The target was an AprI/Inh family metalloprotease inhibitor from the Pseudomonas chlororaphis group.

Target sequence: MTPHTLSCKTATWLLATLTIFYGALTMASSLRLADPSELVGHWQLQQAADPANGCTLDLLQNAALGDGAECLSKWIGEAAVGWFPEPDGIAITGREGSKVIFFSRQKDGLYEARLKSDGLIVLQRAAN

Starting nanobody, numbered sequentially along the chain: QVQLVESGGGLVQAGGSLRLSCAASGATISDFLMTWFRQAPGKEREFVAAVLHNGSRATYLPSVKGRFTISRDNAKNTVYLQMSSLKPEDTAVYYCGGIDLRVPTPGGLETYWGQGTQVTVSS

Computed backbone of the complex, before any changes:
Amino acid sequence: MTPHTLSCKTATWLLATLTIFYGALTMASSLRLADPSELVGHWQLQQAADPANGCTLDLLQNAALGDGAECLSKWIGEAAVGWFPEPDGIAITGREGSKVIFFSRQKDGLYEARLKSDGLIVLQRAAN
Amino acid sequence: QVQLVESGGGLVQAGGSLRLSCAASGATISDFLMTWFRQAPGKEREFVAAVLHNGSRATYLPSVKGRFTISRDNAKNTVYLQMSSLKPEDTAVYYCGGIDLRVPTPGGLETYWGQGTQVTVSS
């Protein structure tokens, strides 16, 4: 009778348990954070409920919104002035720096958000 | 040329149900935001529902939320509107719409419309 037999079985179970738990944590951390330089440029905004009246939205390198900021501000009912990347999305910020709307990534160059009215809007990179 | 053709409209009593279909041709709708609009006589066209290209998100006119369900079957190139608990105020021509999300143009995203299908709800 050797005490090593019991310790070996216990160690094997602990290693397997830790491996499964560690692997699950690794998979949970795979959200994509875009580099700002990938997002800078001209985008197109569209509302599903009003498809004839889209806007351009410019994401500027200094994290400000350019053209289209007033259009987006009208749709969301508060000022939209800046932006920054977040995991799997783009946050739009107001005058006090708080997030006023979040565009969720659907694929490269295509994002969606919900207005307070539950309206669906899309943000898509404009063609050059 | 992209075409959208609606079907499944008709006359139904209040409280009844209908399922509208919109068959697309000339493009695959797997990259389209699909919509339903309606227009009652003498009124402006009204948004009813939309579903994102992959089906992950849907939105509804508040007065139909909980009664209507938009869905899509990209393998059949078709979008549906399941209408339940129908009311006389739902009487309208229902139009299928599509917004092409593949490549925007300088004037915005390309939008396509069907010819419409009549829904009449009697009291």

All structures and binding outcomes described here were computed, not measured.

## Round 1

The binder received S to A at position 56 (CDR2) and G to Y at position 108 (CDR3), sites that had only grazed target Q106 and Q44, respectively. Predicted engagement of the target waned sharply, and the starting design remained the incumbent. No reliable pose emerged. Tyrosine may have crowded the loop, but neither substitution was tested alone.

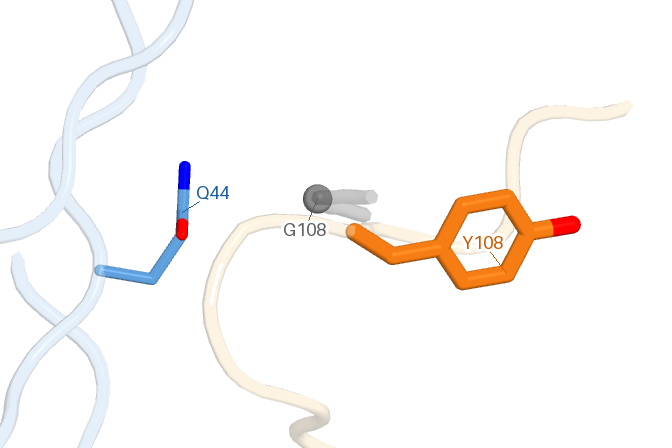
G to Y at position 108 near target Q44, with the old side chain gray, the new one orange and target residues blue. Each close-up shows one of several predicted models, with close polar atoms joined by dashes; the discussion ignores those that don't recur across predictions.

## Round 2

CDR3 received P to V at position 104 and L to Q at position 109. P104 had rested against target Q124, R125 and A126, and L109 against target Q46 and Q124. In the model, the pair appeared to improve binding, and both were carried forward. V104 contacted target Q44, Q124 and A126, while Q109 hydrogen-bonded to Q124. Binder S56 gained a hydrogen bond to target Q106, although binder R102 lost its bond to Q124. An amide plausibly suited this glutamine-rich surface, but its contribution was not isolated.

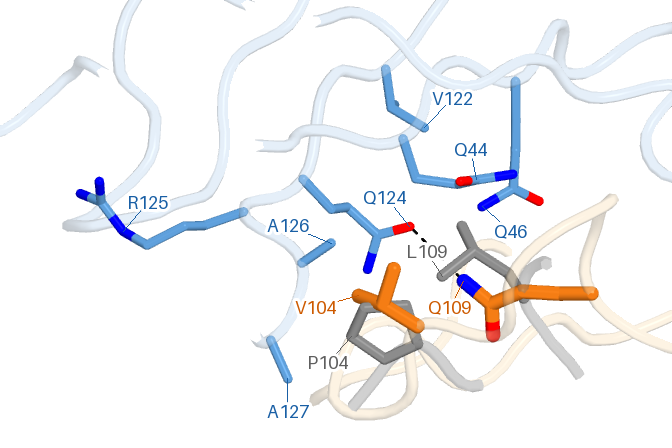
P to V at position 104 and L to Q at position 109, with target residues including Q44, Q46, Q124 and A126.

## Round 3

H to Y at position 53 replaced a CDR2 residue lying against target Q106. Placed in the incumbent, it shifted predicted binding unfavorably and was dropped. Y53 additionally reached target K107 and L110, but binder N54 and S56 lost their hydrogen bonds to Q106. The extra packing apparently did not repay that loss.

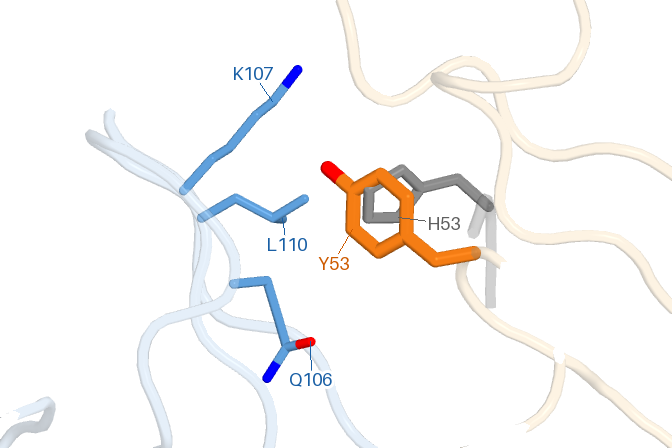
H to Y at position 53, with target Q106, K107 and L110.

## Round 4

V to I at position 104 enlarged the side chain touching target Q44, Q124 and A126. Modelled engagement waned, so valine stayed. Isoleucine met the same three residues, and the contacts did not explain the decline.

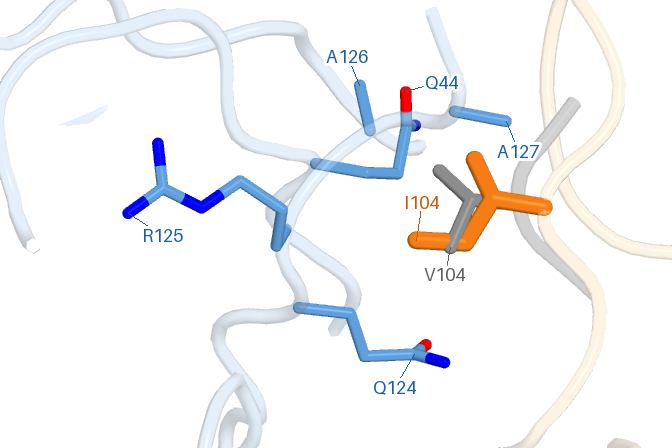
V to I at position 104, with target Q44 and Q124 through A127.

## Round 5

L to G at position 101 stripped the side chain from a CDR3 residue whose backbone hydrogen-bonded to target Q124. The model left this variant far worse at binding, and it was discarded. It could not be placed reliably on the target. Glycine can form the same backbone bond, so lost hydrophobic bulk or added flexibility was the likelier cause.

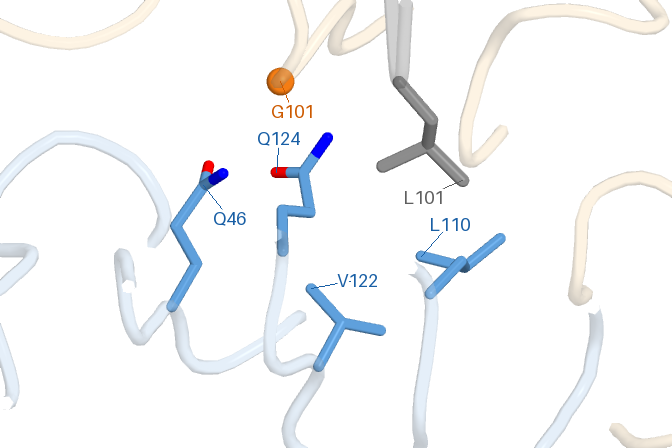
L to G at position 101, overlaid on the earlier pose, with target Q46, L110, V122 and Q124.

## Round 6

T to N at position 35 (CDR1) accompanied S to F at position 56. T35 had lightly brushed target A48, and S56 had hydrogen-bonded to target Q106. Together they shifted predicted binding very unfavorably, and neither was kept. No dependable pose resulted. Phenylalanine cannot reproduce serine's side-chain hydrogen bond, though either substitution could have been responsible.

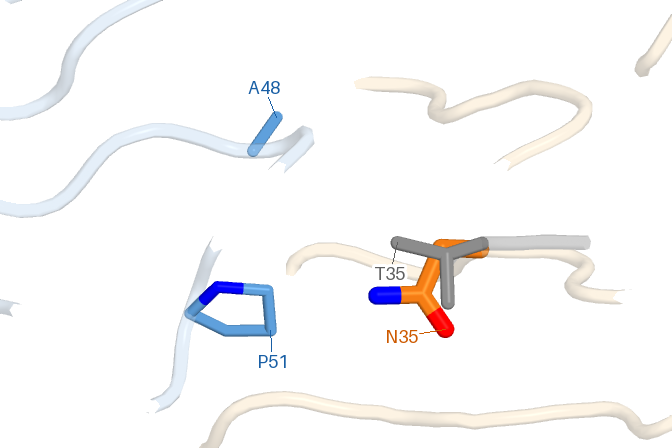
T to N at position 35, with target A48 and P51.

## Round 7

CDR2 received R to S at position 57 and A to T at position 58. R57 had packed and formed a salt bridge with target E112, while lying near the like-charged target R114. The A58 backbone had hydrogen-bonded to that same arginine. Predicted engagement intensified, and the variant became the incumbent. S57 hydrogen-bonded to E112 and T58 kept the backbone bond, although binder N54 lost its bond to target Q106. Relief of charge repulsion may have outweighed the lost salt bridge, but threonine could also have contributed.

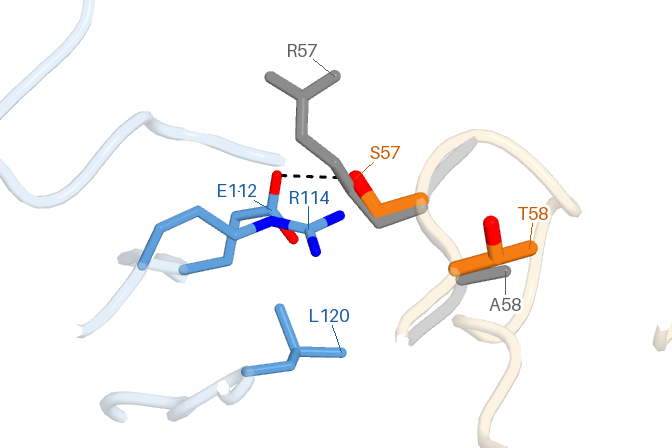
R to S at position 57 and A to T at position 58, with target E112, R114 and L120.

## Round 8

V to T at position 103 and P to S at position 106 altered CDR3 residues in marginal contact with target Q124 and Q44, respectively. In the model, binding appeared about the same, and the incumbent stood. T103 lay against target A126 and A127, while S106 had no stable partner. Backbone bonds gained with target Q124 and A127 may have offset those lost between binder G107 and target Q44 and G54.

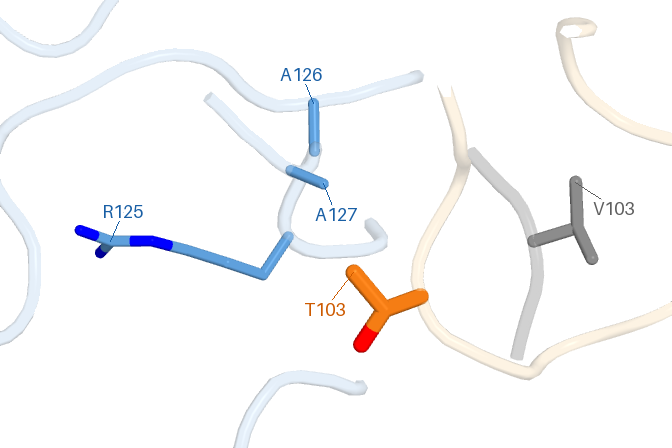
V to T at position 103, with the old binder overlaid on the new pose beside target R125, A126 and A127.

## Round 9

I to V at position 99 was combined with L to G at position 101. I99 had contacted target P51, while L101 had packed against target L110 and bonded to Q124. Computed binding shifted very unfavorably, and both were rejected. The pose moved, with V99 still on P51 but G101 only skimming target Q124 and R125. Given round 5, losing leucine was the probable cause.

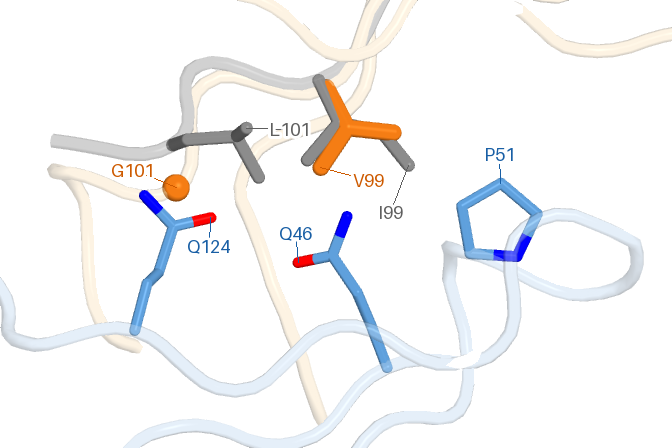
I to V at position 99 and L to G at position 101, with the old binder overlaid on the new pose beside target Q46, P51 and Q124.

## Round 10

T to G at position 58 accompanied P to S at position 106. The T58 backbone had bonded to target R114, and P106 had grazed target Q44. Predicted engagement fell steeply, leaving the incumbent in place. G58 lost the backbone bond, and polar links from binder D31, S56 and S57 to target K107, Q106 and E112 disappeared. S106 remained peripheral and had been tolerated in round 8, suggesting that glycine loosened CDR2.

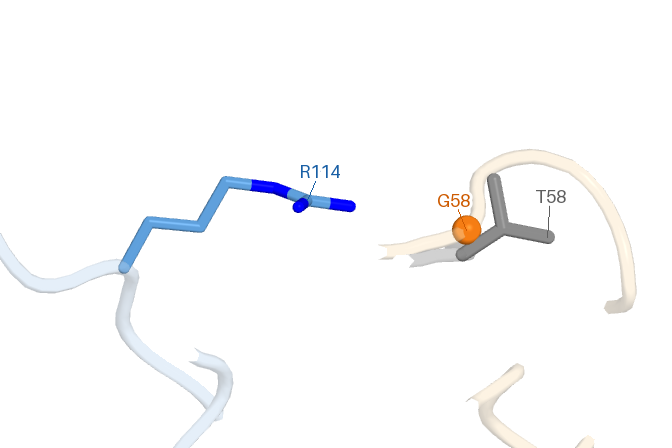
T to G at position 58, with target R114.

## Round 11

L to S at position 52 was paired with L to V at position 101. L52 had rested on target Q106 and E112, while L101 had engaged target L110 and Q124. The modelled binder appeared neither better nor worse, and the pair was not adopted. S52 scarcely reached E112, but V101 preserved both the L110 packing and the Q124 backbone bond. A smaller hydrophobic residue therefore seemed adequate at position 101.

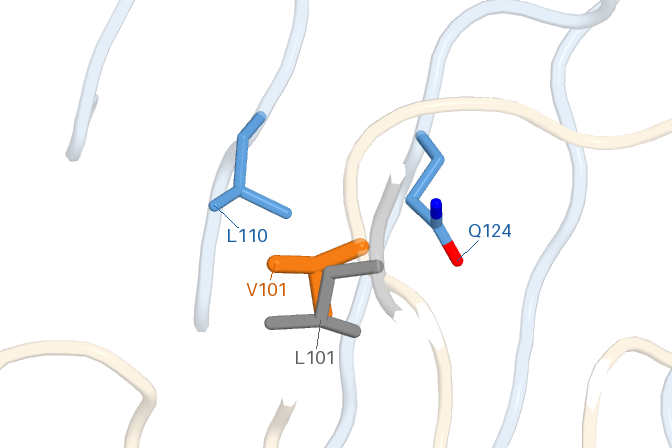
L to V at position 101, with target L110 and Q124.

## Round 12

The binder received L to K at position 33 (CDR1) and S to T at position 57. L33 had covered target A48, and S57 had hydrogen-bonded to target E112. The pair moved predicted binding far in the unfavorable direction and was discarded. No credible pose was found. Placing a charge against nonpolar A48 was a plausible cause, although it was not tested separately.

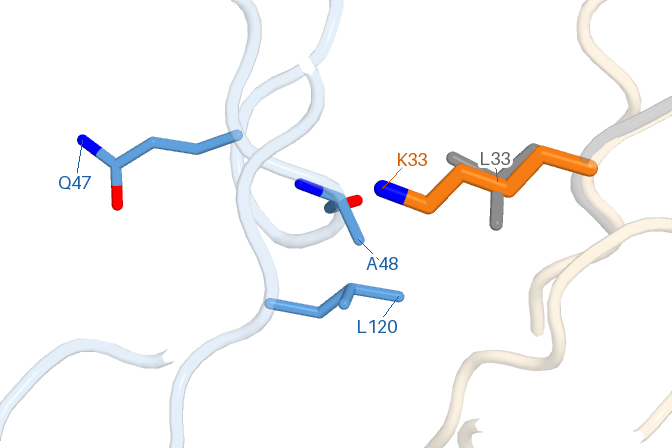
L to K at position 33, overlaid on the earlier pose, with target Q47, A48 and L120.

## Round 13

G to Q at position 107 altered a CDR3 residue whose backbone bonded to target Q44 and G54. Computed engagement persisted essentially unchanged, and glycine was retained. Q107 made no lasting contact, while binder F37 regained target P51. The backbone bonds thus seemed dispensable or replaceable.

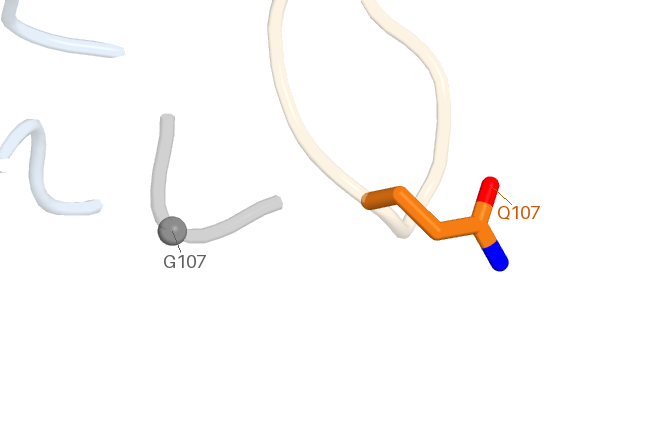
G to Q at position 107, with the old binder overlaid on the new pose and no target residue close enough to draw.

## Round 14

I to H at position 99 accompanied V to E at position 104. I99 had touched target P51, and V104 target Q44, Q124 and A126. In the model, the variant appeared worse at binding and was set aside. H99 still met P51, but E104 only brushed target A127, and binder S56 and G107 lost their hydrogen bonds. Glutamate may have preferred solvent to the site valine had filled, though its effect was not isolated.

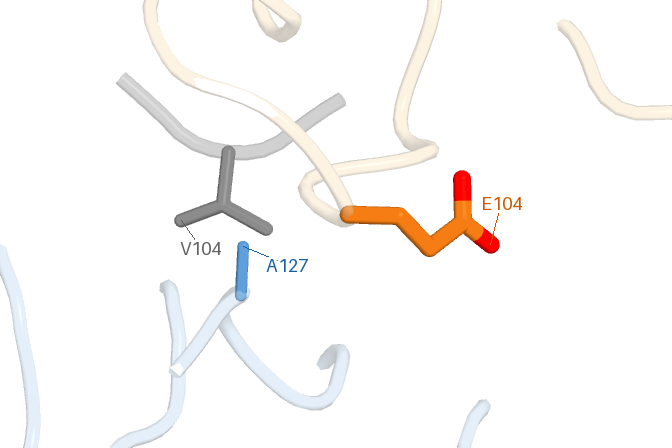
V to E at position 104, with the old binder overlaid on the new pose beside target A127.

## Round 15

T to Y at position 59 was combined with L to E at position 101. T59 had bonded to the target D118 backbone and contacted target L120, while L101 had engaged target L110 and Q124. Predicted binding shifted very unfavorably, and neither was retained. The variant had no reliable pose. Crowding by tyrosine or a charge beside hydrophobic L110 could each have accounted for this.

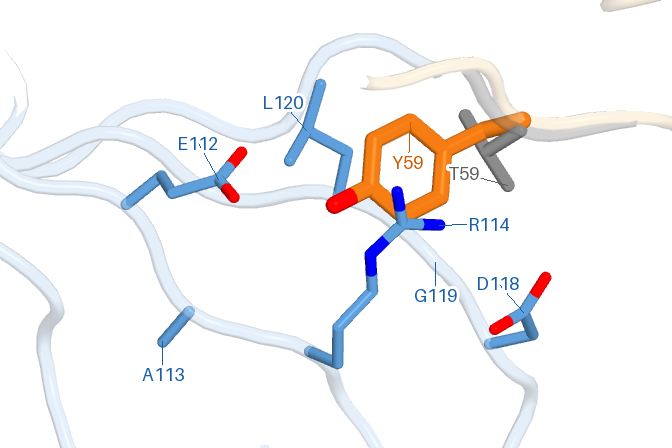
T to Y at position 59, overlaid on the earlier pose, with target residues including R114, D118 and L120.

## Round 16

T to P at position 105 replaced a CDR3 residue that hardly reached target Q44. Predicted engagement intensified, and the variant became the incumbent. P105 had no steady target partner. Binder F37 gained contact with target P51 as binder I99 lost it, and binder G107 lost its backbone bonds. The contacts did not readily explain the gain, but proline may have stiffened the loop in a favorable shape.

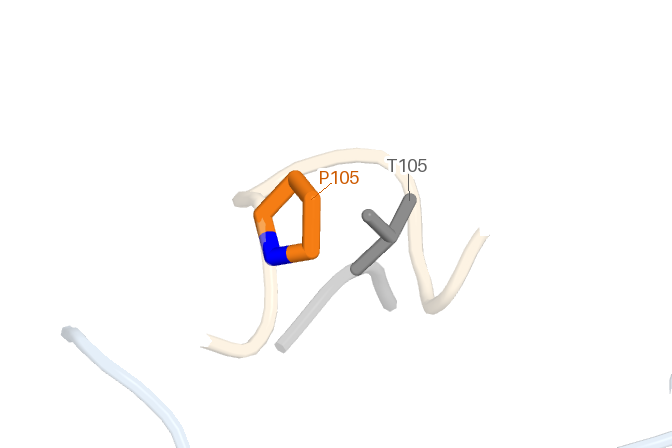
T to P at position 105, with no target residue close enough to draw.

## Round 17

D to N at position 100 and T to Y at position 111 changed CDR3 residues that had skimmed target Q124 and P51, respectively. The model left the binder about equally able to bind, and the incumbent stood. The N100 backbone bonded to Q124 and Y111 settled against P51, contacts that apparently brought little net benefit.

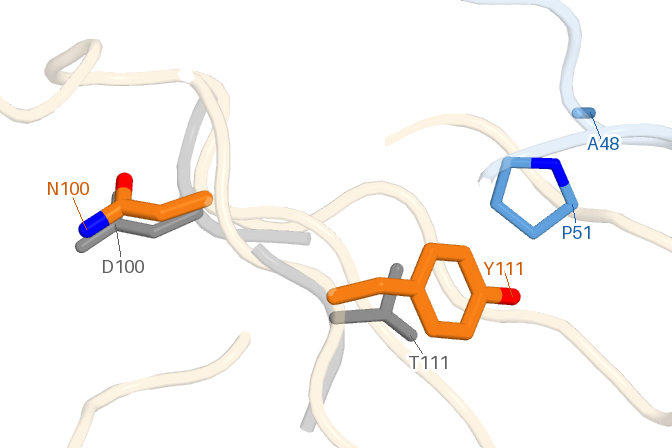
D to N at position 100 and T to Y at position 111, with target A48 and P51.

## Final design and target preferences

The best design was the round 16 variant, which carried S57, T58, V104, P105 and Q109. It had a confidently modelled interface and was predicted to bind far better than the start.

Final sequence: QVQLVESGGGLVQAGGSLRLSCAASGATISDFLMTWFRQAPGKEREFVAAVLHNGSSTTYLPSVKGRFTISRDNAKNTVYLQMSSLKPEDTAVYYCGGIDLRVVPPGGQETYWGQGTQVTVSS

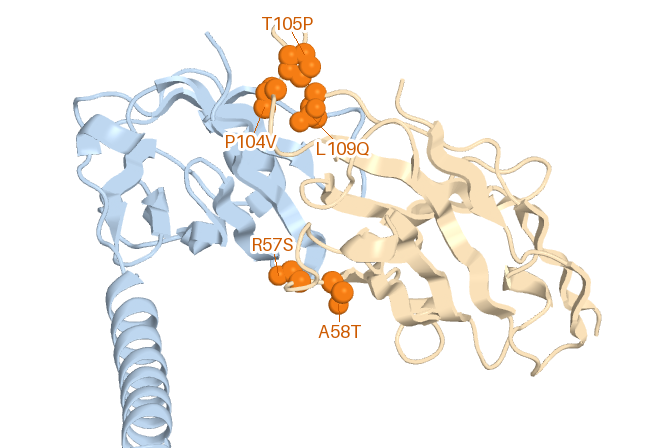
The final complex, with the target pale blue, the binder pale orange and side chains differing from the start as orange spheres.

In CDR3, the predictions favored leucine, or possibly valine, at position 101, packing against target L110 with a backbone bond to Q124. They also favored valine at 104 together with glutamine at 109 on the surface around target Q44 and Q124, and proline at 105. In CDR2, they favored small polar residues at 57 to 59, facing target E112, R114 and D118. Hydrophobic binder L33 and framework F37 and F47 covered target A48, A49 and P51, while binder D31 and K65 formed salt bridges with target K107 and D118.

The predictions disfavored glycine at binder position 101, tyrosine at 53 and isoleucine at 104. On the weaker evidence of paired substitutions, they also disfavored charges at 33, 101 and 104, glycine at 58, and aromatic residues at 56, 59 and 108. Additional contacts alone did not reliably improve predicted binding.